Biochemist: The target is a bacterial phage tail tape measure protein, with this sequence: TKSLLADTIPTADELNSTTQKLGESSKNWAKQYGISTASINEGMQEIIKKGFDANQTIEAMPAILDAAKASGEDFNTVMNATTNILQQFGLSTQDTERVTNSLTFVANKTAAGFADMGAAMEYVGPVAKNVGMDLEETAATVGLLSNNGIAGEKDGKSLL

The starting minibinder is: DLEAALRIFKSFSPESQKKIMEALKKMASKLSQEGLSPEDRRAIWEEFKRELRRIRAEEEAAQ

Backbone model:
Amino acid sequence: TKSLLADTIPTADELNSTTQKLGESSKNWAKQYGISTASINEGMQEIIKKGFDANQTIEAMPAILDAAKASGEDFNTVMNATTNILQQFGLSTQDTERVTNSLTFVANKTAAGFADMGAAMEYVGPVAKNVGMDLEETAATVGLLSNNGIAGEKDGKSLL
Amino acid sequence: DLEAALRIFKSFSPESQKKIMEALKKMASKLSQEGLSPEDRRAIWEEFKRELRRIRAEEEAAQ
């Protein structure tokens, strides 16, 4: 965790303070959500590796943890899907709940899990962005893509 | 099945993928309107199917 934070060339005091803040947050979340501190720390490291700083990582964590708990999905699955989409759409960590809500919406419409929704959003996202679609529009189209009438009807009603 | 639909989508050229996404955006926008009857929803769906057939025909002709 400390080595990942050094990219900003902070003072030794700043680096130690940031590392301590991350450790305190992970301990509190582990107790609150019933997830091991090791798993929380690993997830935060993955978010930092994606280019988010420590404060952004801490800001993103509550919505991800809430979505994982509410859905029963694995924390790492929800975390990876959410943060990849934040990056893809150029959204800030203040938008994290917006992303988890969109994923939940599509998952409910398609009966798919977060992993499948995340993968679909990641794949179609660049094309969607090129045609001027925002996050919510993209999520709606992924929901429509999963419709059985598109996904390989054998009697000639499917057009894909 | 989302996985199957995505696999089929991936098989299209980048140009056709853009057209498919534009058609999906149009359908999603129309379906979001209030007061749609079941007949209205079916008509919106049939319009999308016609556009998708056109895109597929263009893709096959380019081969």
């Amino acid at each position: 965790t400390k080595s990942l934070l050094a990219d900003t060339i902070p003072t030794a005091d700043e680096l130690n303070s940031t590392t301590q803040k991350l450790g305190e947050s992970s301990k509190n979340w582990a107790k609150q959500y019933g997830i091991s501190t090791a798993s929380i720390n690993e997830g935060m490291q993955e978010i930092i590796k994606k280019g988010f700083d420590a404060n952004q990582t801490i800001e993103a964590m509550p919505a991800i943890l809430d979505a994982a708990k509410a859905s029963g999905e694995d924390f790492n699955t929800v975390m990876n899907a959410t943060t990849n989409i934040l990056q893809q759409f150029g959204l800030s960590t203040q938008d994290t709940e917006r992303v988890t809500n969109s994923l939940t919406f599509v998952a409910n419409k398609t009966a798919a899990g977060f992993a499948d929704m995340g993968a679909a959003m990641e794949y179609v996202g660049p094309v969607a962005k090129n045609v001027g679609m925002d996050l919510e529009e993209t999520a709606a189209t992924v929901g429509l893509l999963s419709n059985n009438g598109i996904a390989g009807e054998k009697d000639g009603k499917s057009l894909l | 099945d989302l996985e199957a639909a995505l696999r089929i989508f991936k098989s299209f050229s980048p140009e056709s993928q853009k057209k498919i996404m534009e058609a999906l955006k149009k359908m999603a926008s129309k379906l979001s309107q209030e007061g749609l009857s079941p007949e209205d929803r079916r008509a919106i769906w049939e319009e999308f199917k016609r556009e998708l057939r056109r895109i597929r025909a263009e893709e096959e002709a380019a081969q």

Structural biologist: All structures and effects on binding here come from computer prediction, not measurement.

Biochemist: What does K10I do in the binder's first helix?

Structural biologist: K10 rests against the target's Y123. With isoleucine there, predicted affinity falls. I10 still reaches Y123, but the binder's F9 loses that contact, so the branched side chain may fit less well beside the ring.

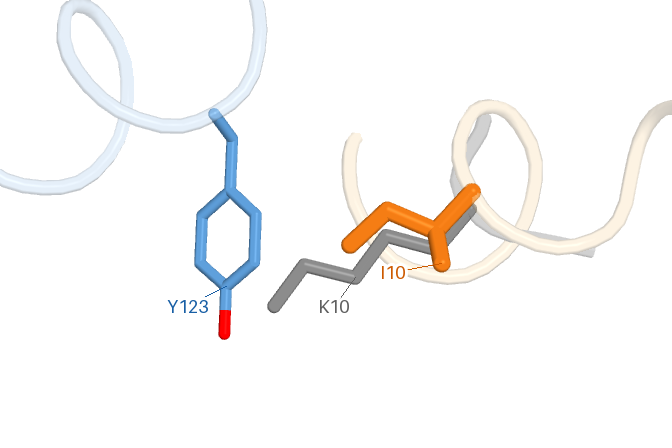
K10I beside target Y123, with the old side chain gray, the new one orange and target residues blue. Each close-up shows one of several predicted models, with close polar atoms joined by dashes; the discussion ignores those that don't recur across predictions.

Biochemist: And M21Y+W45V, in helices 2 and 3?

Structural biologist: M21 lies against target V124, V127, A128 and M133, and W45 covers target G149 and I150. Computed binding goes down sharply, with no reliable placement of the binder. Tyrosine may crowd one hydrophobic patch, or valine leave the other uncovered.

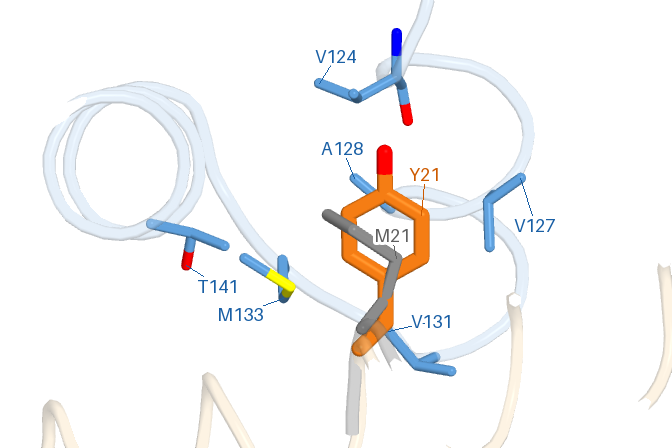
M21Y with target V124, V127, A128, V131, M133 and T141.

Biochemist: What about L6W+W45E?

Structural biologist: L6, in helix 1, touches target A120 and Y123, while W45 covers G149 and I150. This design ranks far lower and has no dependable pose. Extra bulk at 6 or charge at 45 could each be responsible.

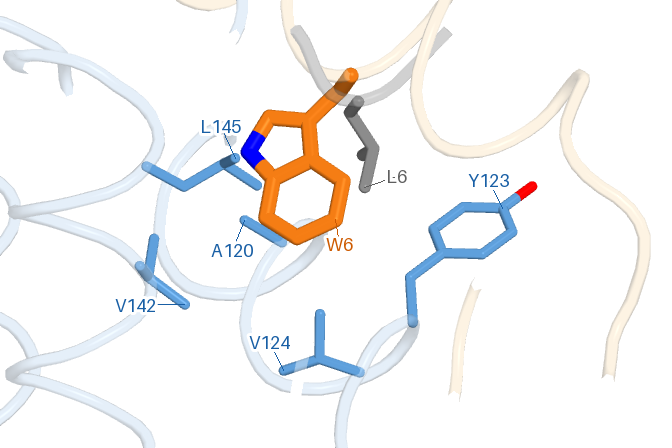
L6W with target A120, Y123, V124, V142 and L145.

Biochemist: How does F9D fare?

Structural biologist: F9, in helix 1, nestles against target Y123 and V124. The design is a much poorer predicted binder, and its position is uncertain. A short, charged aspartate probably cannot replace a ring on this nonpolar surface.

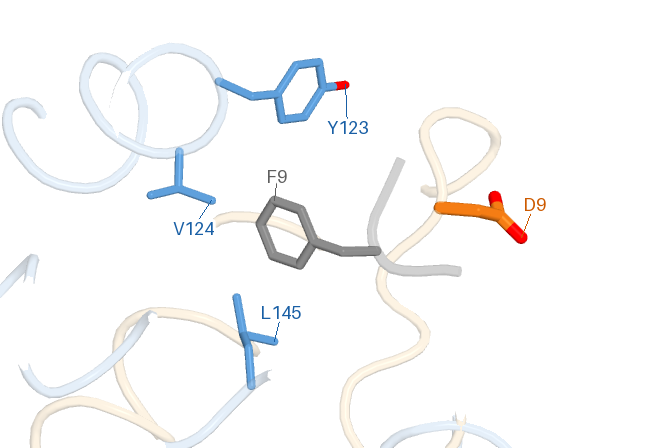
F9D, overlaid on the earlier design's pose, with target Y123, V124 and L145.

Biochemist: What happens with K10L+K18H?

Structural biologist: K10 meets target Y123, and K18, in helix 2, meets target V131. Predicted affinity falls steeply, leaving no trustworthy pose. Both positions give up a long, positive side chain, but I cannot separate their effects.

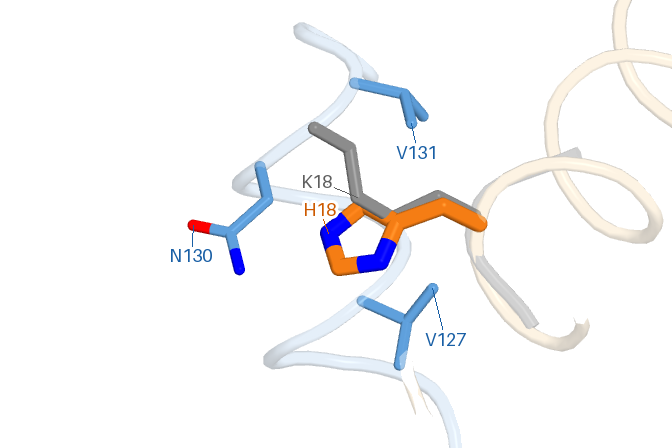
K18H with target V127, N130 and V131.

Biochemist: And reversing the charge with K10E?

Structural biologist: This again replaces the lysine against target Y123, and the design ranks lower. E10 finds no lasting contact. Lysine's long chain and positive tip may suit the aromatic ring better than either glutamate or an aliphatic residue.

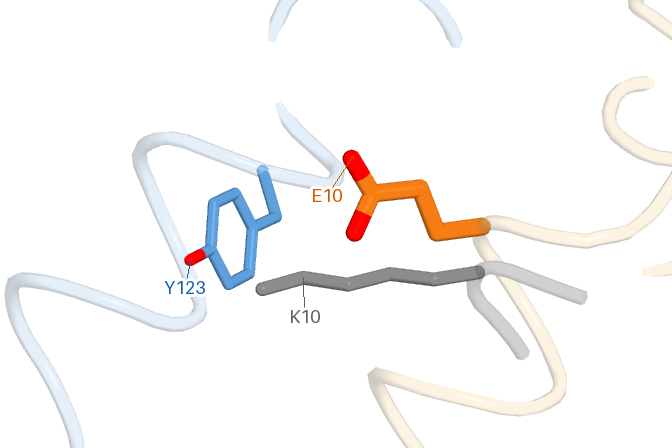
K10E beside target Y123.

Biochemist: What about D1M+A5V, at the binder's N terminus?

Structural biologist: D1 grazes target S146, N148 and A151, and A5 grazes L145, S146 and A151. We expect a weaker binder. Its pose is too uncertain for contacts to explain why.

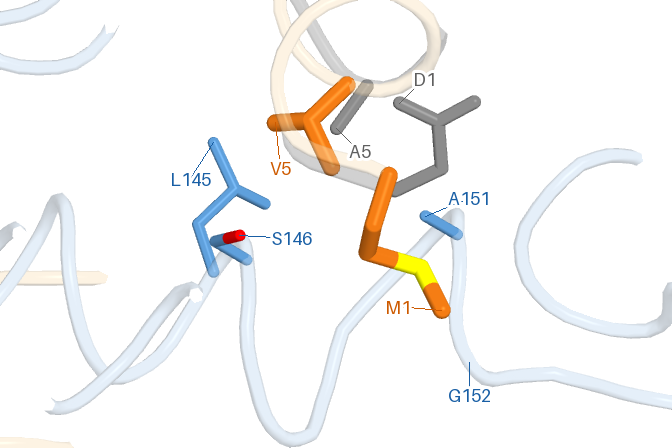
D1M+A5V with target L145, S146, A151 and G152.

Biochemist: How does A5F+K10I compare?

Structural biologist: A5 only brushes the target around L145, and K10 lies on Y123. Computed binding goes down. F5 reaches target L145 and I150 and I10 keeps Y123, but binder L2 loses M117 and F9 loses Y123. K10I is unfavorable alone, and the added ring does not rescue it.

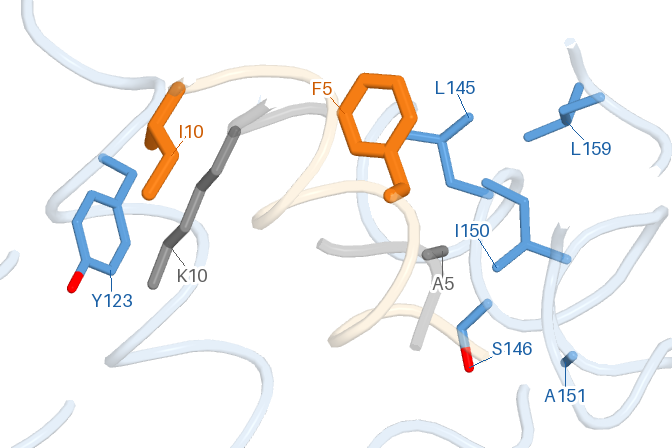
A5F+K10I with target Y123, L145, S146, I150, A151 and L159.

Biochemist: What does F48D do in helix 3?

Structural biologist: F48 has no consistent target contact here. Predicted affinity is about unchanged. D48 has none either, which may explain why such a drastic replacement is tolerated. The starting sequence remains the working design.

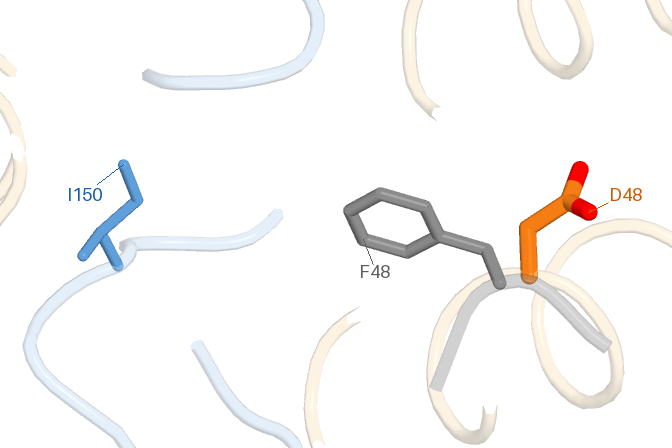
F48D near target I150.

Biochemist: And E22R+K25R in helix 2?

Structural biologist: E22 touches target V131, and K25 touches M133. Predicted affinity rises, making this the working design. Both contacts survive, and R25 adds a salt bridge to target E137 and hydrogen bonds to the backbone of V131 and G132. Arginine's branched, positive tip plausibly explains the gain, though R22 may contribute.

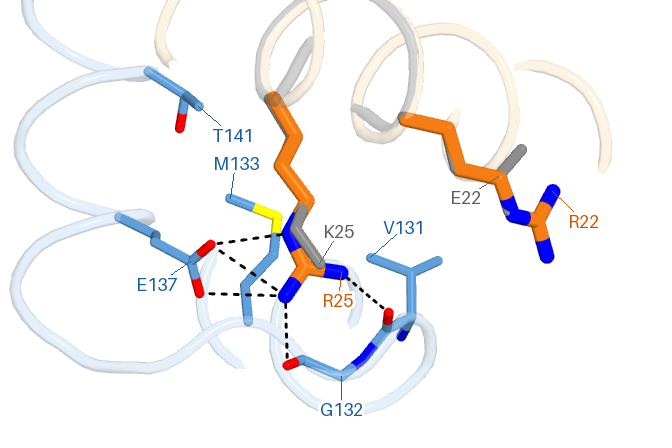
E22R+K25R with target V131, G132, M133, E137 and T141.

Biochemist: What does D1G do on that background?

Structural biologist: D1 just skims target S146. The result is a better predicted binder, so the working design takes G1. Glycine only brushes S146, N148 and A151, so contacts explain little. Removing a negative charge or some bulk may help.

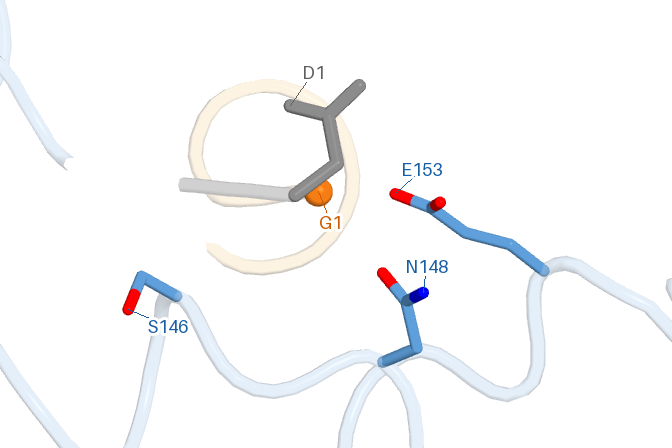
D1G with target S146, N148 and E153.

Biochemist: What about A5N+M27Y?

Structural biologist: A5 now sits against target L145, and M27, in helix 2, against L144. The design ranks about level. N5 hydrogen bonds to target S158 and the backbone of L145, L159 and L160, while Y27 hardly reaches L144. Gains and losses may cancel, and neither replacement is kept.

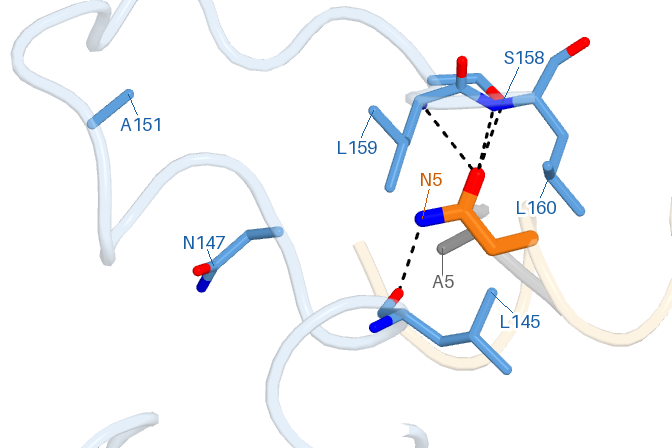
A5N with target L145, N147, A151, S158, L159 and L160.

Biochemist: And A4P+F48V?

Structural biologist: A4, in helix 1, grazes target A151, and F48 now contacts I150. Computed binding holds about steady, so the working design stays. Neither new residue keeps a contact, but binder M27 and L52 reach I150, perhaps compensating.

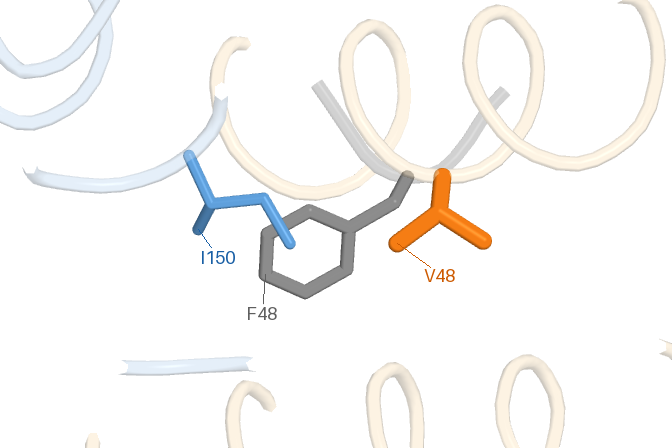
F48V near target I150.

Biochemist: How does E3R+F48M turn out?

Structural biologist: E3, in helix 1, has no regular partner, and F48 leans on target I150. This is expected to be a stronger binder and becomes the working design. R3 forms a salt bridge with target D116, while M48 keeps I150. The charge pairing seems the likelier cause, given position 48's tolerance, but neither replacement appears alone.

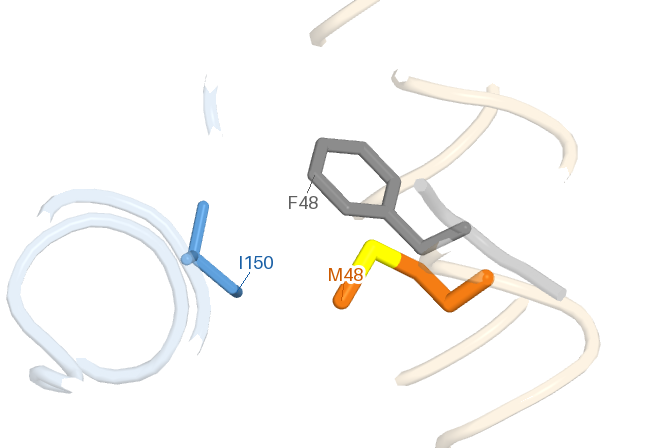
F48M near target I150.

Biochemist: What happens with L6R+R25Y?

Structural biologist: L6 lies against target A120 and Y123, and R25 engages V131, G132, M133 and E137. Computed binding drops sharply, with no credible pose. Arginine brings charge to a nonpolar contact and tyrosine cannot form the salt bridge, so either could hurt.

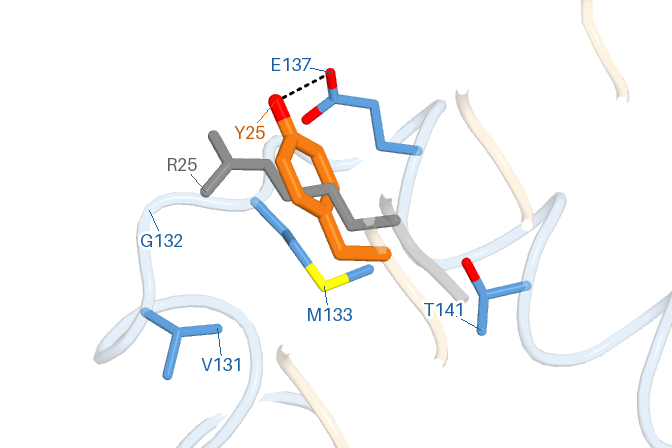
R25Y with target V131, G132, M133, E137 and T141.

Biochemist: And F9V+R53V?

Structural biologist: F9 now spans target Y123, V124 and L145, whereas R53, in helix 3, has no stable contact. The design is a poorer predicted binder. V9 only grazes L145 and L160, and V53 grazes L159. Valine is probably too small to replace the ring, though R53V may share responsibility.

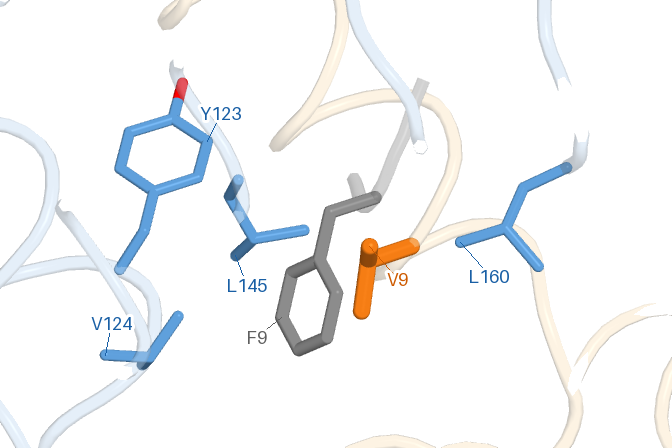
F9V with target Y123, V124, L145 and L160.

Biochemist: What about A5V+L24E?

Structural biologist: A5 touches target L145, and L24, in helix 2, touches T141 and L145. Predicted affinity falls a long way. Both new residues keep those contacts, but binder W45 and L52 lose I150. Burying glutamate against leucine is probably costly, although V5 also appears in an earlier design that ranks lower.

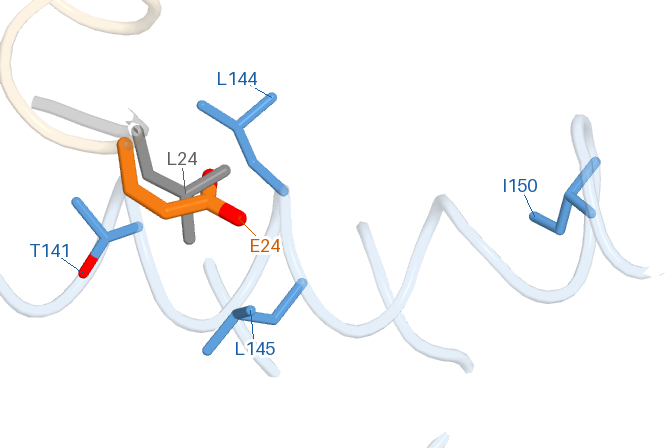
L24E with target T141, L144, L145 and I150.

Biochemist: Which design is best overall?

Structural biologist: The one carrying D1G+E3R+E22R+K25R+F48M, which ranks far above the start and has a confidently predicted interface: GLRAALRIFKSFSPESQKKIMRALRKMASKLSQEGLSPEDRRAIWEEMKRELRRIRAEEEAAQ

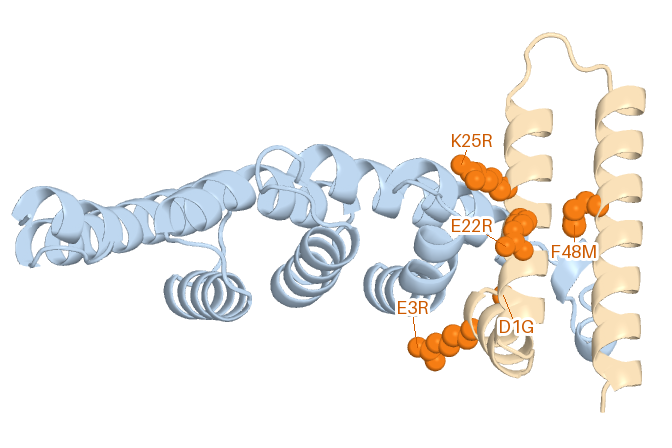
The final complex, with the target pale blue, the binder pale orange and side chains that differ from the start as orange spheres.

Biochemist: So what does this target want from a binder?

Structural biologist: The predictions favor a hydrophobic center with positive residues around it. Binder L2, L6 and F9 cover the target's surface around A120, Y123 and V124. M21 and L24 fit against V127, M133, T141 and L145, and W45 covers G149 and I150. Position 9 seems to need a large nonpolar side chain, while position 48 is forgiving.

At the edges, they favor glycine at 1, lysine at 10 beside target Y123, and arginines at 3 and 25 facing target D116 and E137, with R22 alongside. They argue against charge at 6, 9, 24 or 45, shrinking F9 or W45, and enlarging L6 or M21, although most of that evidence comes from paired replacements. Larger residues at 5 bring no clear predicted gain, even when they add contacts.